Shaping a nanobody against a Mycobacteriales thioesterase

A phenylalanine near the N terminus of the target, a thioesterase from Mycobacteriales, offers its ring to a cluster of side chains on the starting nanobody. Every statement about binding here comes from a prediction, and the structures too are computed rather than measured.

Target sequence: MAVRGKHFELSGLEFLRALASGELEHSPIAHTLGFRVTEAKEGSATIELEPAEFLYNAVGSVHGGAVTAIADSAMGFAVSTTLPASVGYTTLDLNIRFLRPVTEETGTIRATGYAEHSGRTTATARAEIRDSDDRLLASATARCMILRPESS

Starting nanobody, numbered sequentially rather than by an antibody scheme: QVQLQESGGGLVQPGGSLRLSCAASGFIKNILGMSWVRQAPGEGREWVSSIIVYGGSTYYDDSVKGRFTIARDNVKNTLYLLMDSLKSDDTAVYYCTTMKLNVEKGTLKRVWGQGTQVTVSS

The predicted pose of the binder on its target:
């Protein structure tokens, strides 16, 4: 049953562009961690995060889990840009390699996700996390399950 | 499994107000968001408004923005649509709907209520 409406049956790319433009509010996790989508294209998505002390581990750098969360989000968003309306995804596995610590002195970090292979039931993606000088801070890979509507 | 039941529809004059309710029962975890959708006679289904279950963000079709308010009572798992300044072209059956995630099957399932009739007529 098709339902007409500007924000009801958006493709993944349309949805992420609406997040980037501010037409739609970001999810709770984005608000909690302080990240936002800045760009979405077919097969890729970019999010930005400003490092802050509320994200720190006990020794004074952004917690690896927080960096992991934006990498996961960027990869999932990249996969989502390849999906039509009413098709979703969820992460099955996630691997990340941390190359440099992140602190407030790092400035804005950008996580760019790339969808690499999309099958009917699974997709793979990778992400790079970089600072404003384009220095690589972390790299990640993921495999996602594609969530399709049940046949009625 | 989630079951949805709407109520609160009725006959009202232009400019009037109604409050619709949608009671959700059953296992309601794994619900992504909840929406109101309406269908006028001889027309397709039209999205009205949505609320994201987590975080509470709300969205409205332009035709109802400023006149309708969507709200959710998290304790009762009840979705509301407060309709003000009703017009004759708001006449429709109003459905609530949600998406349930089935992680084991890797599928999404849309669940619909039975609908409640709203008639705006002088």
């Amino acid at each position: 049953m098709a339902v007409r409406g500007k924000h009801f049956e958006l493709s993944g790319l349309e949805f992420l562009r609406a997040l980037a433009s501010g037409e739609l509010e970001h999810s709770p996790i984005a608000h909690t961690l302080g990240f936002r989508v800045t760009e979405a294209k077919e097969g890729s998505a970019t999010i930005e995060l400003e490092p802050a002390e509320f994200l720190y581990n006990a020794v004074g750098s952004v917690h690896g889990g927080a960096v992991t969360a934006i990498a996961d989000s960027a990869m999932g968003f990249a996969v989502s840009t390849t999906l039509p309306a009413s098709v979703g995804y969820t992460t099955l596995d996630l691997n990340i390699r941390f190359l440099r610590p992140v602190t407030e002195e790092t400035g804005t970090i950008r996580a760019t996700g790339y969808a690499e292979h999309s099958g009917r039931t699974t997709a793979t993606a990778r992400a790079e996390i970089r600072d404003s000088d384009d220095r690589l801070l972390a790299s990640a890979t993921a495999r996602c399950m594609i969530l399709r509507p049940e046949s009625s | 499994q989630v079951q949805l039941q709407e109520s609160g529809g009725g006959l009202v004059q232009p400019g009037g107000s109604l409050r619709l309710s949608c009671a959700a029962s059953g296992f309601i975890k794994n619900i992504l968001g909840m929406s109101w959708v309406r269908q006028a006679p001889g027309e397709g289904r039209e999205w009205v408004s949505s609320i994201i279950v987590y975080g509470g963000s709300t969205y409205y079709d332009d035709s109802v923005k400023g006149r309708f308010t969507i709200a959710r009572d998290n304790v009762k798992n009840t979705l509301y649509l407060l309709m003000d300044s009703l017009k004759s072209d708001d006449t429709a059956v109003y459905y609530c709907t949600t998406m349930k995630l089935n992680v084991e099957k890797g599928t999404l399932k849309r669940v619909w209520g039975q609908g409640t009739q709203v008639t705006v007529s002088s």

The binder surrounds this residue, target Phe8, with Ser35, Val37, Trp47, Thr97 and Arg110, while its framework pairs with the backbone of target Arg4. Among its binding loops, CDR2 reaches target Leu24 and Glu25, and CDR3 runs along target Leu147 to Glu150. Each round edits the current lead, the best design so far.

In round 1 we introduce Y59M in CDR2, and what we see is tighter predicted binding. Binder Tyr59 rests on target Leu24 and hydrogen-bonds to the backbone of target Glu25. Methionine keeps the nonpolar contact, and binder Ser57 takes up the backbone bond, so a flexible side chain may let the loop settle better. Y59M is carried forward.

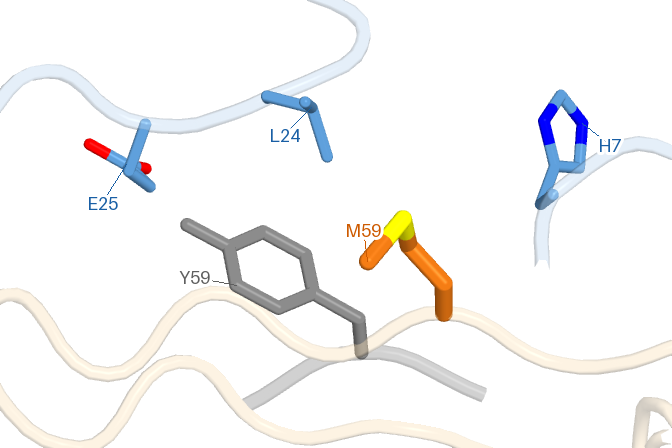
Y59M is shown with the old side chain in gray, the new one in orange, and target His7, Leu24 and Glu25 in blue. Throughout, dashed lines are the polar contacts of just the one model drawn; the description keeps to bonds found in a majority of the models.

With K29S in CDR1 and I52Y in CDR2, the modelled interaction in round 2 is essentially undisturbed. Binder position 29 has no steady contact in either form. Ile52 touches target Phe15, and the larger tyrosine also reaches target Leu24, but the added contact brings the pair no clear gain. Neither edit is kept.

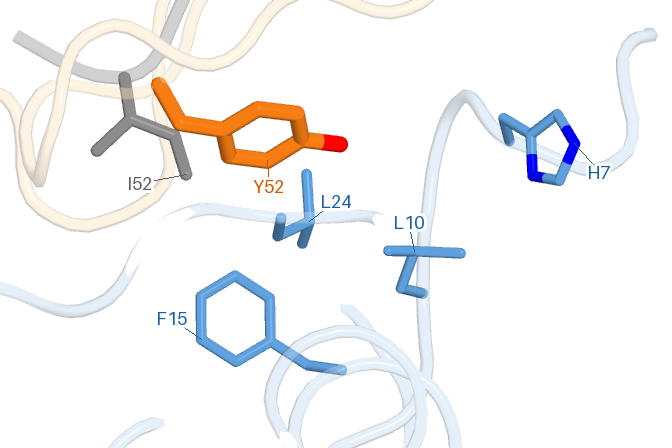
I52Y is shown with target His7, Leu10, Phe15 and Leu24.

In round 3, M99Y in CDR3 makes for a far worse predicted binder. Binder Met99 has no steady hold on the target, and the variant cannot be placed reliably, so the contacts offer no explanation. The current lead stands.

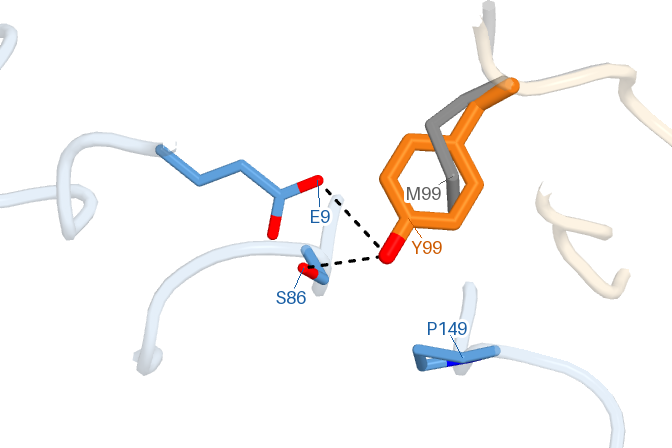
M99Y is shown with target Glu9, Ser86 and Pro149.

R110K, the CDR3 edit of round 4, makes predicted binding much weaker. Binder Arg110 lies against target Phe8 and forms a salt bridge with target Glu9, whereas the lysine variant yields no trustworthy complex. Lysine preserves the charge, which suggests that arginine's flat guanidinium group, suited to both a ring and a carboxylate, is what matters. Arginine stays.

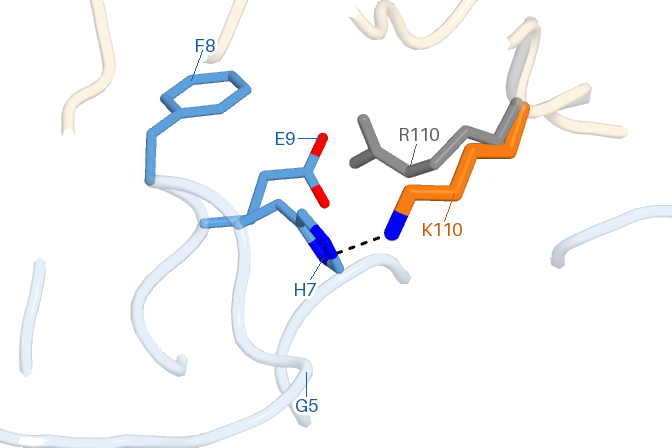
R110K is shown with target Gly5, His7, Phe8 and Glu9.

Under round 5's CDR2 variant, I52Y with G55S, interaction with the target is predicted to be favoured. Binder Tyr52 again spans target Phe15 and Leu24, and Ser55 settles against target Glu25, which glycine only grazes. The neutral result of round 2 hints that serine contributes, but it is not tested alone. Both edits join the current lead.

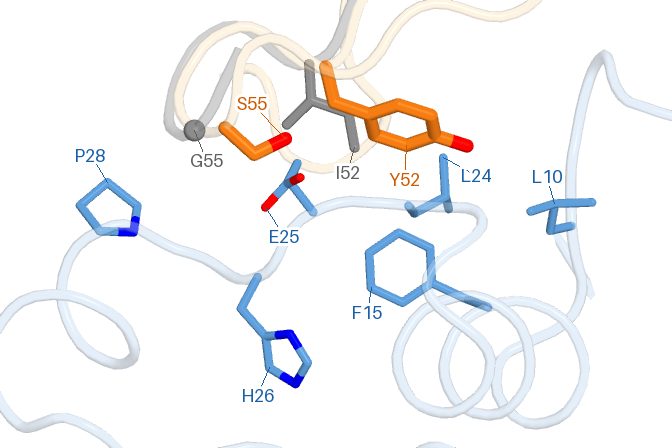
I52Y and G55S are shown with target Phe15, Leu24, Glu25 and Pro28.

If we introduce Y52W, G106N and R110T in round 6, we see much looser modelled binding. Binder Trp52 adds target His7 and Phe8 to its partners, and Asn106 meets target Met145 and Leu147. However, Thr110 gives up arginine's contacts with target Phe8 and Glu9, and binder Val37 and Thr97 also leave that ring. These losses probably outweigh the gains, and the set is dropped.

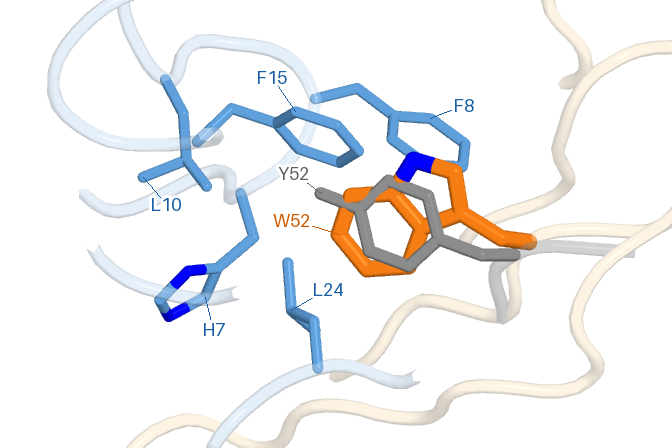
Y52W is shown with target His7, Phe8, Phe15 and Leu24.

Due to G33S, T58A and M59Y in round 7, the computed interaction is undermined. Binder positions 33 and 58 make no steady contact before or after. Tyr59 regains its bond to the backbone of target Glu25 but lacks methionine's contact with target His7, and binder Ser55 slips off Glu25. This agrees with round 1, though the edits cannot be separated. None is kept.

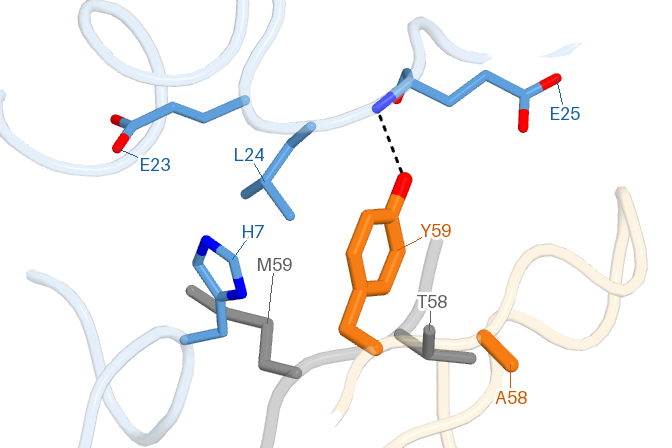
M59Y and T58A are shown with target His7, Glu23, Leu24 and Glu25.

In round 8, L32I, M59Y and G106L make for a worse predicted binder. In CDR1, Ile32 loses leucine's contact with target Ser86, while binder Tyr59 adds target Leu10 and binder Leu106 reaches target Met145. The new nonpolar contacts apparently do not compensate, and the current lead is unchanged.

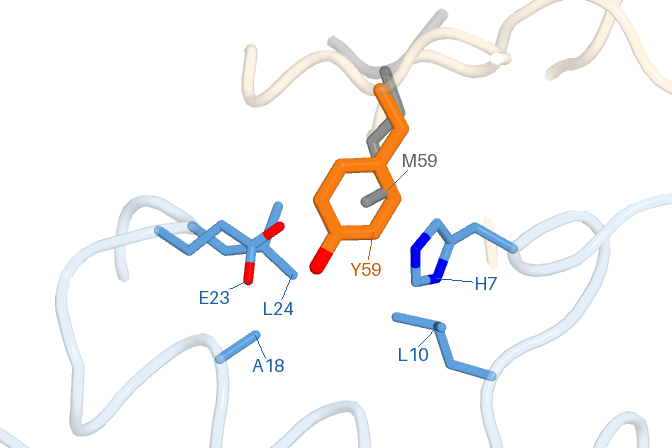
M59Y is shown with target His7, Leu10 and Leu24.

Together, K29S, G33T and M99Y make predicted binding stronger in round 9. Neither CDR1 position holds the target before or after. Where binder Met99 only brushes target Ser86, Tyr99 lies against it and hydrogen-bonds to its backbone, as a ring tipped with a hydroxyl can. Binder Glu46 also gains a salt bridge to target Arg4, and binder Leu108 reaches target Val87. Since M99Y alone fares badly in round 3, its value seems to depend on the CDR1 edits, the intervening CDR2 edits, or both. All three are carried forward.

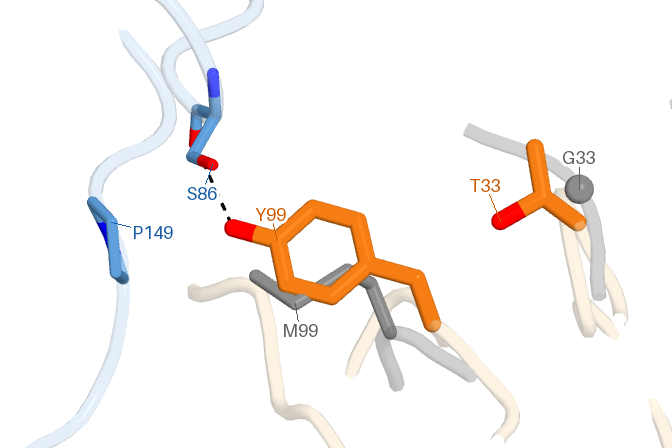
M99Y and G33T are shown with target Ser86 and Pro149.

Under the S55L, T107Y and L108Y variant of round 10, the modelled interaction is strongly disfavoured. Binder Leu55 trades target Glu25 for Phe15 and Ser27. In CDR3, Tyr107 lacks threonine's hydrogen bond to target Glu150, and Tyr108 keeps its backbone pairing but loses target Val87. Binder Asn102 and Lys109 also release Glu150, suggesting that the bulky rings disturb a closely fitted loop. The edits are discarded.

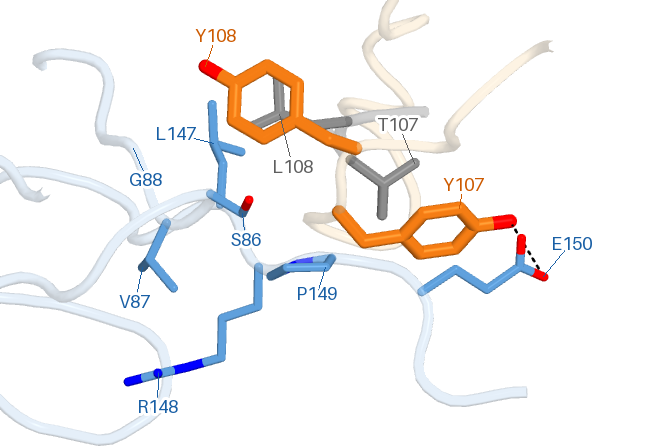
L108Y and T107Y are shown with target Val87, Leu147, Arg148 and Glu150.

When we introduce M59Y and Y99W in round 11, predicted binding becomes far looser. Binder Tyr59 gains a hydrogen bond to target Glu23, and Trp99 gains one to target Glu9. Yet tryptophan loses the bond to the backbone of target Ser86, and the salt bridge to target Arg4 and the contact with target Val87 disappear. The new bonds appear to be poor substitutes, and the current lead remains.

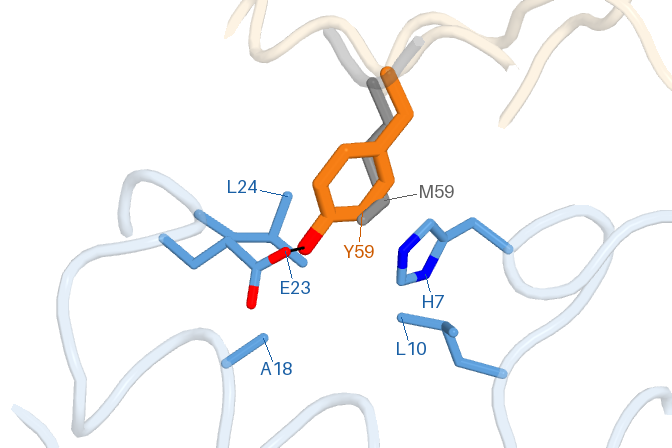
M59Y is shown with target His7, Glu23 and Leu24.

Owing to T97V, N102L and R110K, all in CDR3, the predicted interaction in round 12 is severely undermined. In the current lead, Thr97 and Arg110 touch target Phe8, and Asn102 hydrogen-bonds to target Glu150, which a leucine side chain cannot do. The variant has no dependable placement and is set aside. Round 4 suggests that R110K could be enough to cause this.

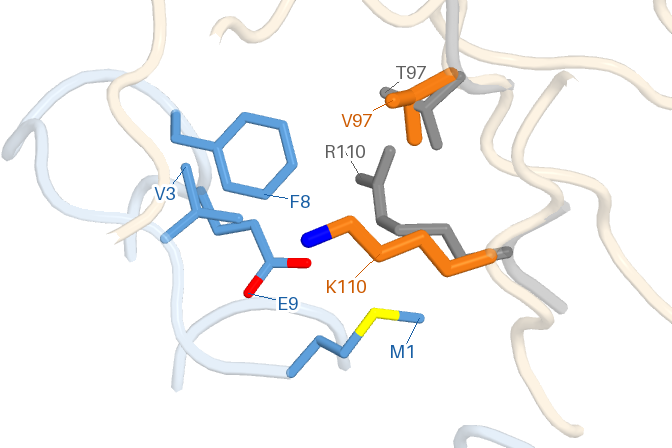
R110K and T97V are shown near target Val3, Phe8 and Glu9, with the variant laid onto the earlier design's pose.

In round 13, S35F in CDR1 makes for a much worse binder in the prediction. Binder Ser35 scarcely reaches target Phe8. Phenylalanine does meet it, but binder Thr97 loses the ring and Tyr99 rearranges its hydrogen bonds. A large side chain probably crowds this pocket, and serine is retained.

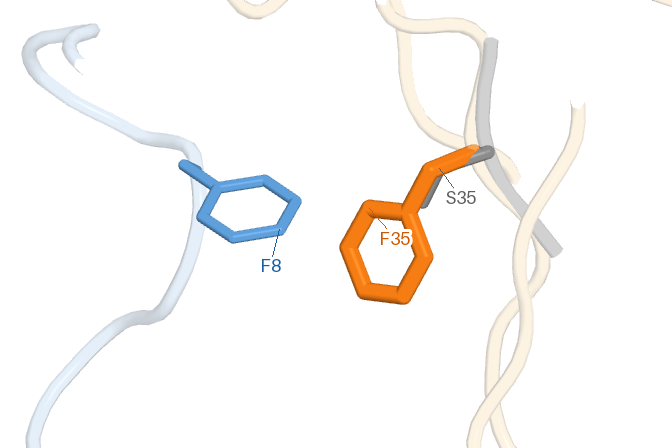
S35F is shown with target Phe8.

S55Q and Y99W make computed binding weaker in round 14. Binder Gln55 touches target Glu25 just as serine does. Trp99 adds target Pro149 but again lacks the bond to the backbone of target Ser86, pointing to a role for tyrosine's hydroxyl. Neither edit is adopted.

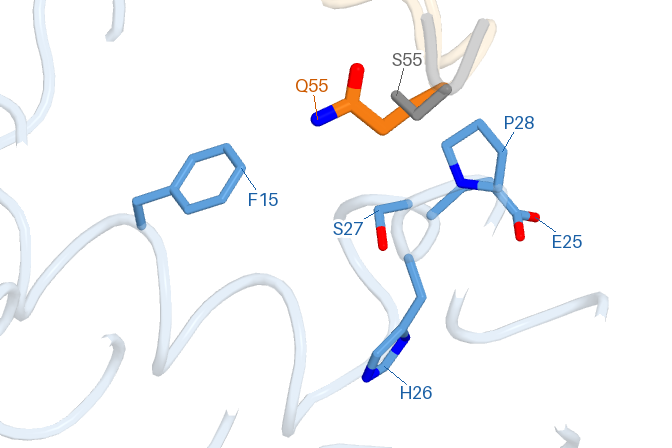
S55Q is shown with target Glu25, His26, Ser27 and Pro28.

Under round 15's S57Y variant, interaction is expected to be heavily disfavoured. Tyrosine keeps serine's contact with target Leu24, but bonds to the target backbone at Glu23 instead of Glu25. Binder Tyr52 loses target Leu24, and the salt bridge to target Arg4 breaks. The ring seems to displace its CDR2 neighbours, and Ser57 stays.

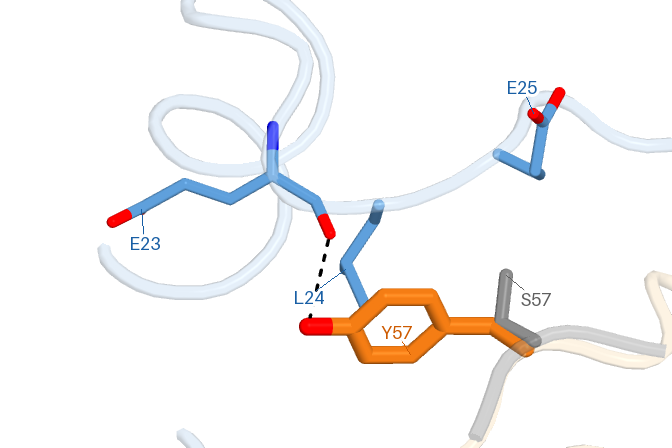
S57Y is shown with target Glu23, Leu24 and Glu25.

If we introduce G106P and R110P in round 16, we see far looser predicted binding. Binder Gly106 only skims the target, but Arg110 engages target Phe8 and Glu9, and no convincing arrangement emerges for the variant. Besides removing arginine, the prolines restrict the backbone and may distort CDR3. Both are rejected.

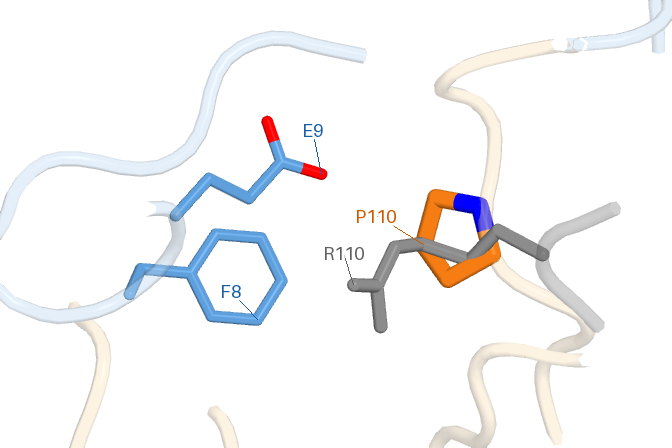
R110P is shown near target Phe8 and Glu9, with the variant laid onto the earlier design's pose.

Due to S35V, Y54E and S57R in round 17, the modelled interaction is greatly undermined. Binder Glu54 loses tyrosine's contact with target Pro28, and Arg57 replaces serine's packing and backbone bond with a salt bridge to target Glu25. The whole nanobody sits differently, with Val35 near target Glu23 rather than Phe8, so no single edit can be blamed. The current lead holds.

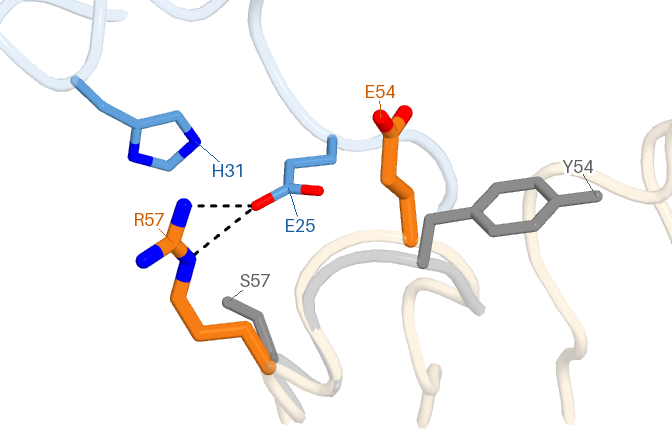
S57R and Y54E are shown near target Glu25 and His31, with the old binder laid onto the new pose.

In round 18, Y52I, M59Y and Y99G make for a far worse predicted binder. Binder Ile52 lets go of target Phe15 and Leu24, and Gly99 has no side chain to reach target Ser86. Tyr59 reclaims the backbone of target Glu25 from binder Ser57. Removing both anchoring rings plausibly explains much of the decline, and the edits are dropped.

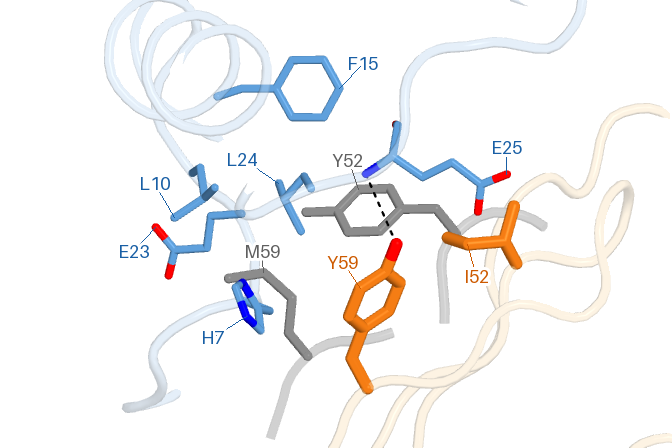
M59Y and Y52I are shown with target His7, Phe15, Leu24 and Glu25.

The best design overall comes from round 9. It carries K29S, G33T, I52Y, G55S, Y59M and M99Y, has a confidently modelled interface, and is predicted to bind far better than the start.

Final sequence: QVQLQESGGGLVQPGGSLRLSCAASGFISNILTMSWVRQAPGEGREWVSSIYVYSGSTMYDDSVKGRFTIARDNVKNTLYLLMDSLKSDDTAVYYCTTYKLNVEKGTLKRVWGQGTQVTVSS

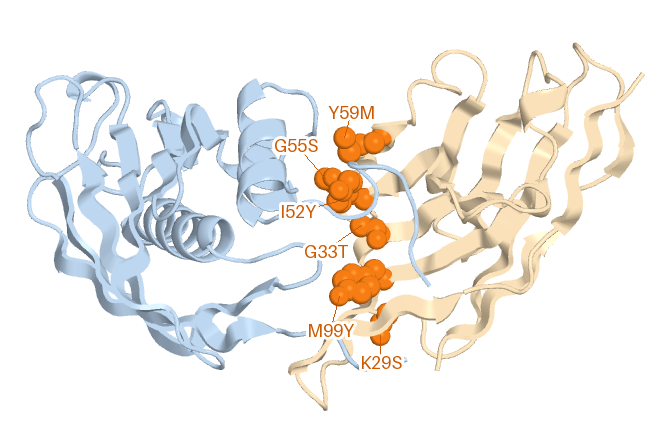
The whole final complex is shown with the target in pale blue, the binder in pale orange, and the side chains that differ from the start as orange spheres.

The predictions favour a binder that encloses target Phe8 with Val37, Trp47, Thr97 and Arg110, keeping a small serine at 35 and the arginine's salt bridge to target Glu9. In CDR2, they favour tyrosine at 52 across target Phe15 and Leu24, flexible methionine at 59, and serines at 55 and 57 beside target Glu25. In CDR3, they favour Leu108 against target Val87 and Leu147, small hydrogen-bonding side chains at 102 and 107 for target Glu150, and tyrosine at 99 for the backbone of target Ser86, this last only in company with the other retained edits. They weigh against replacing binder Arg110, even with lysine, against bulky rings at 35 or 57, and against combinations that gain new contacts at the expense of those around target Phe8, Ser86 and Glu150.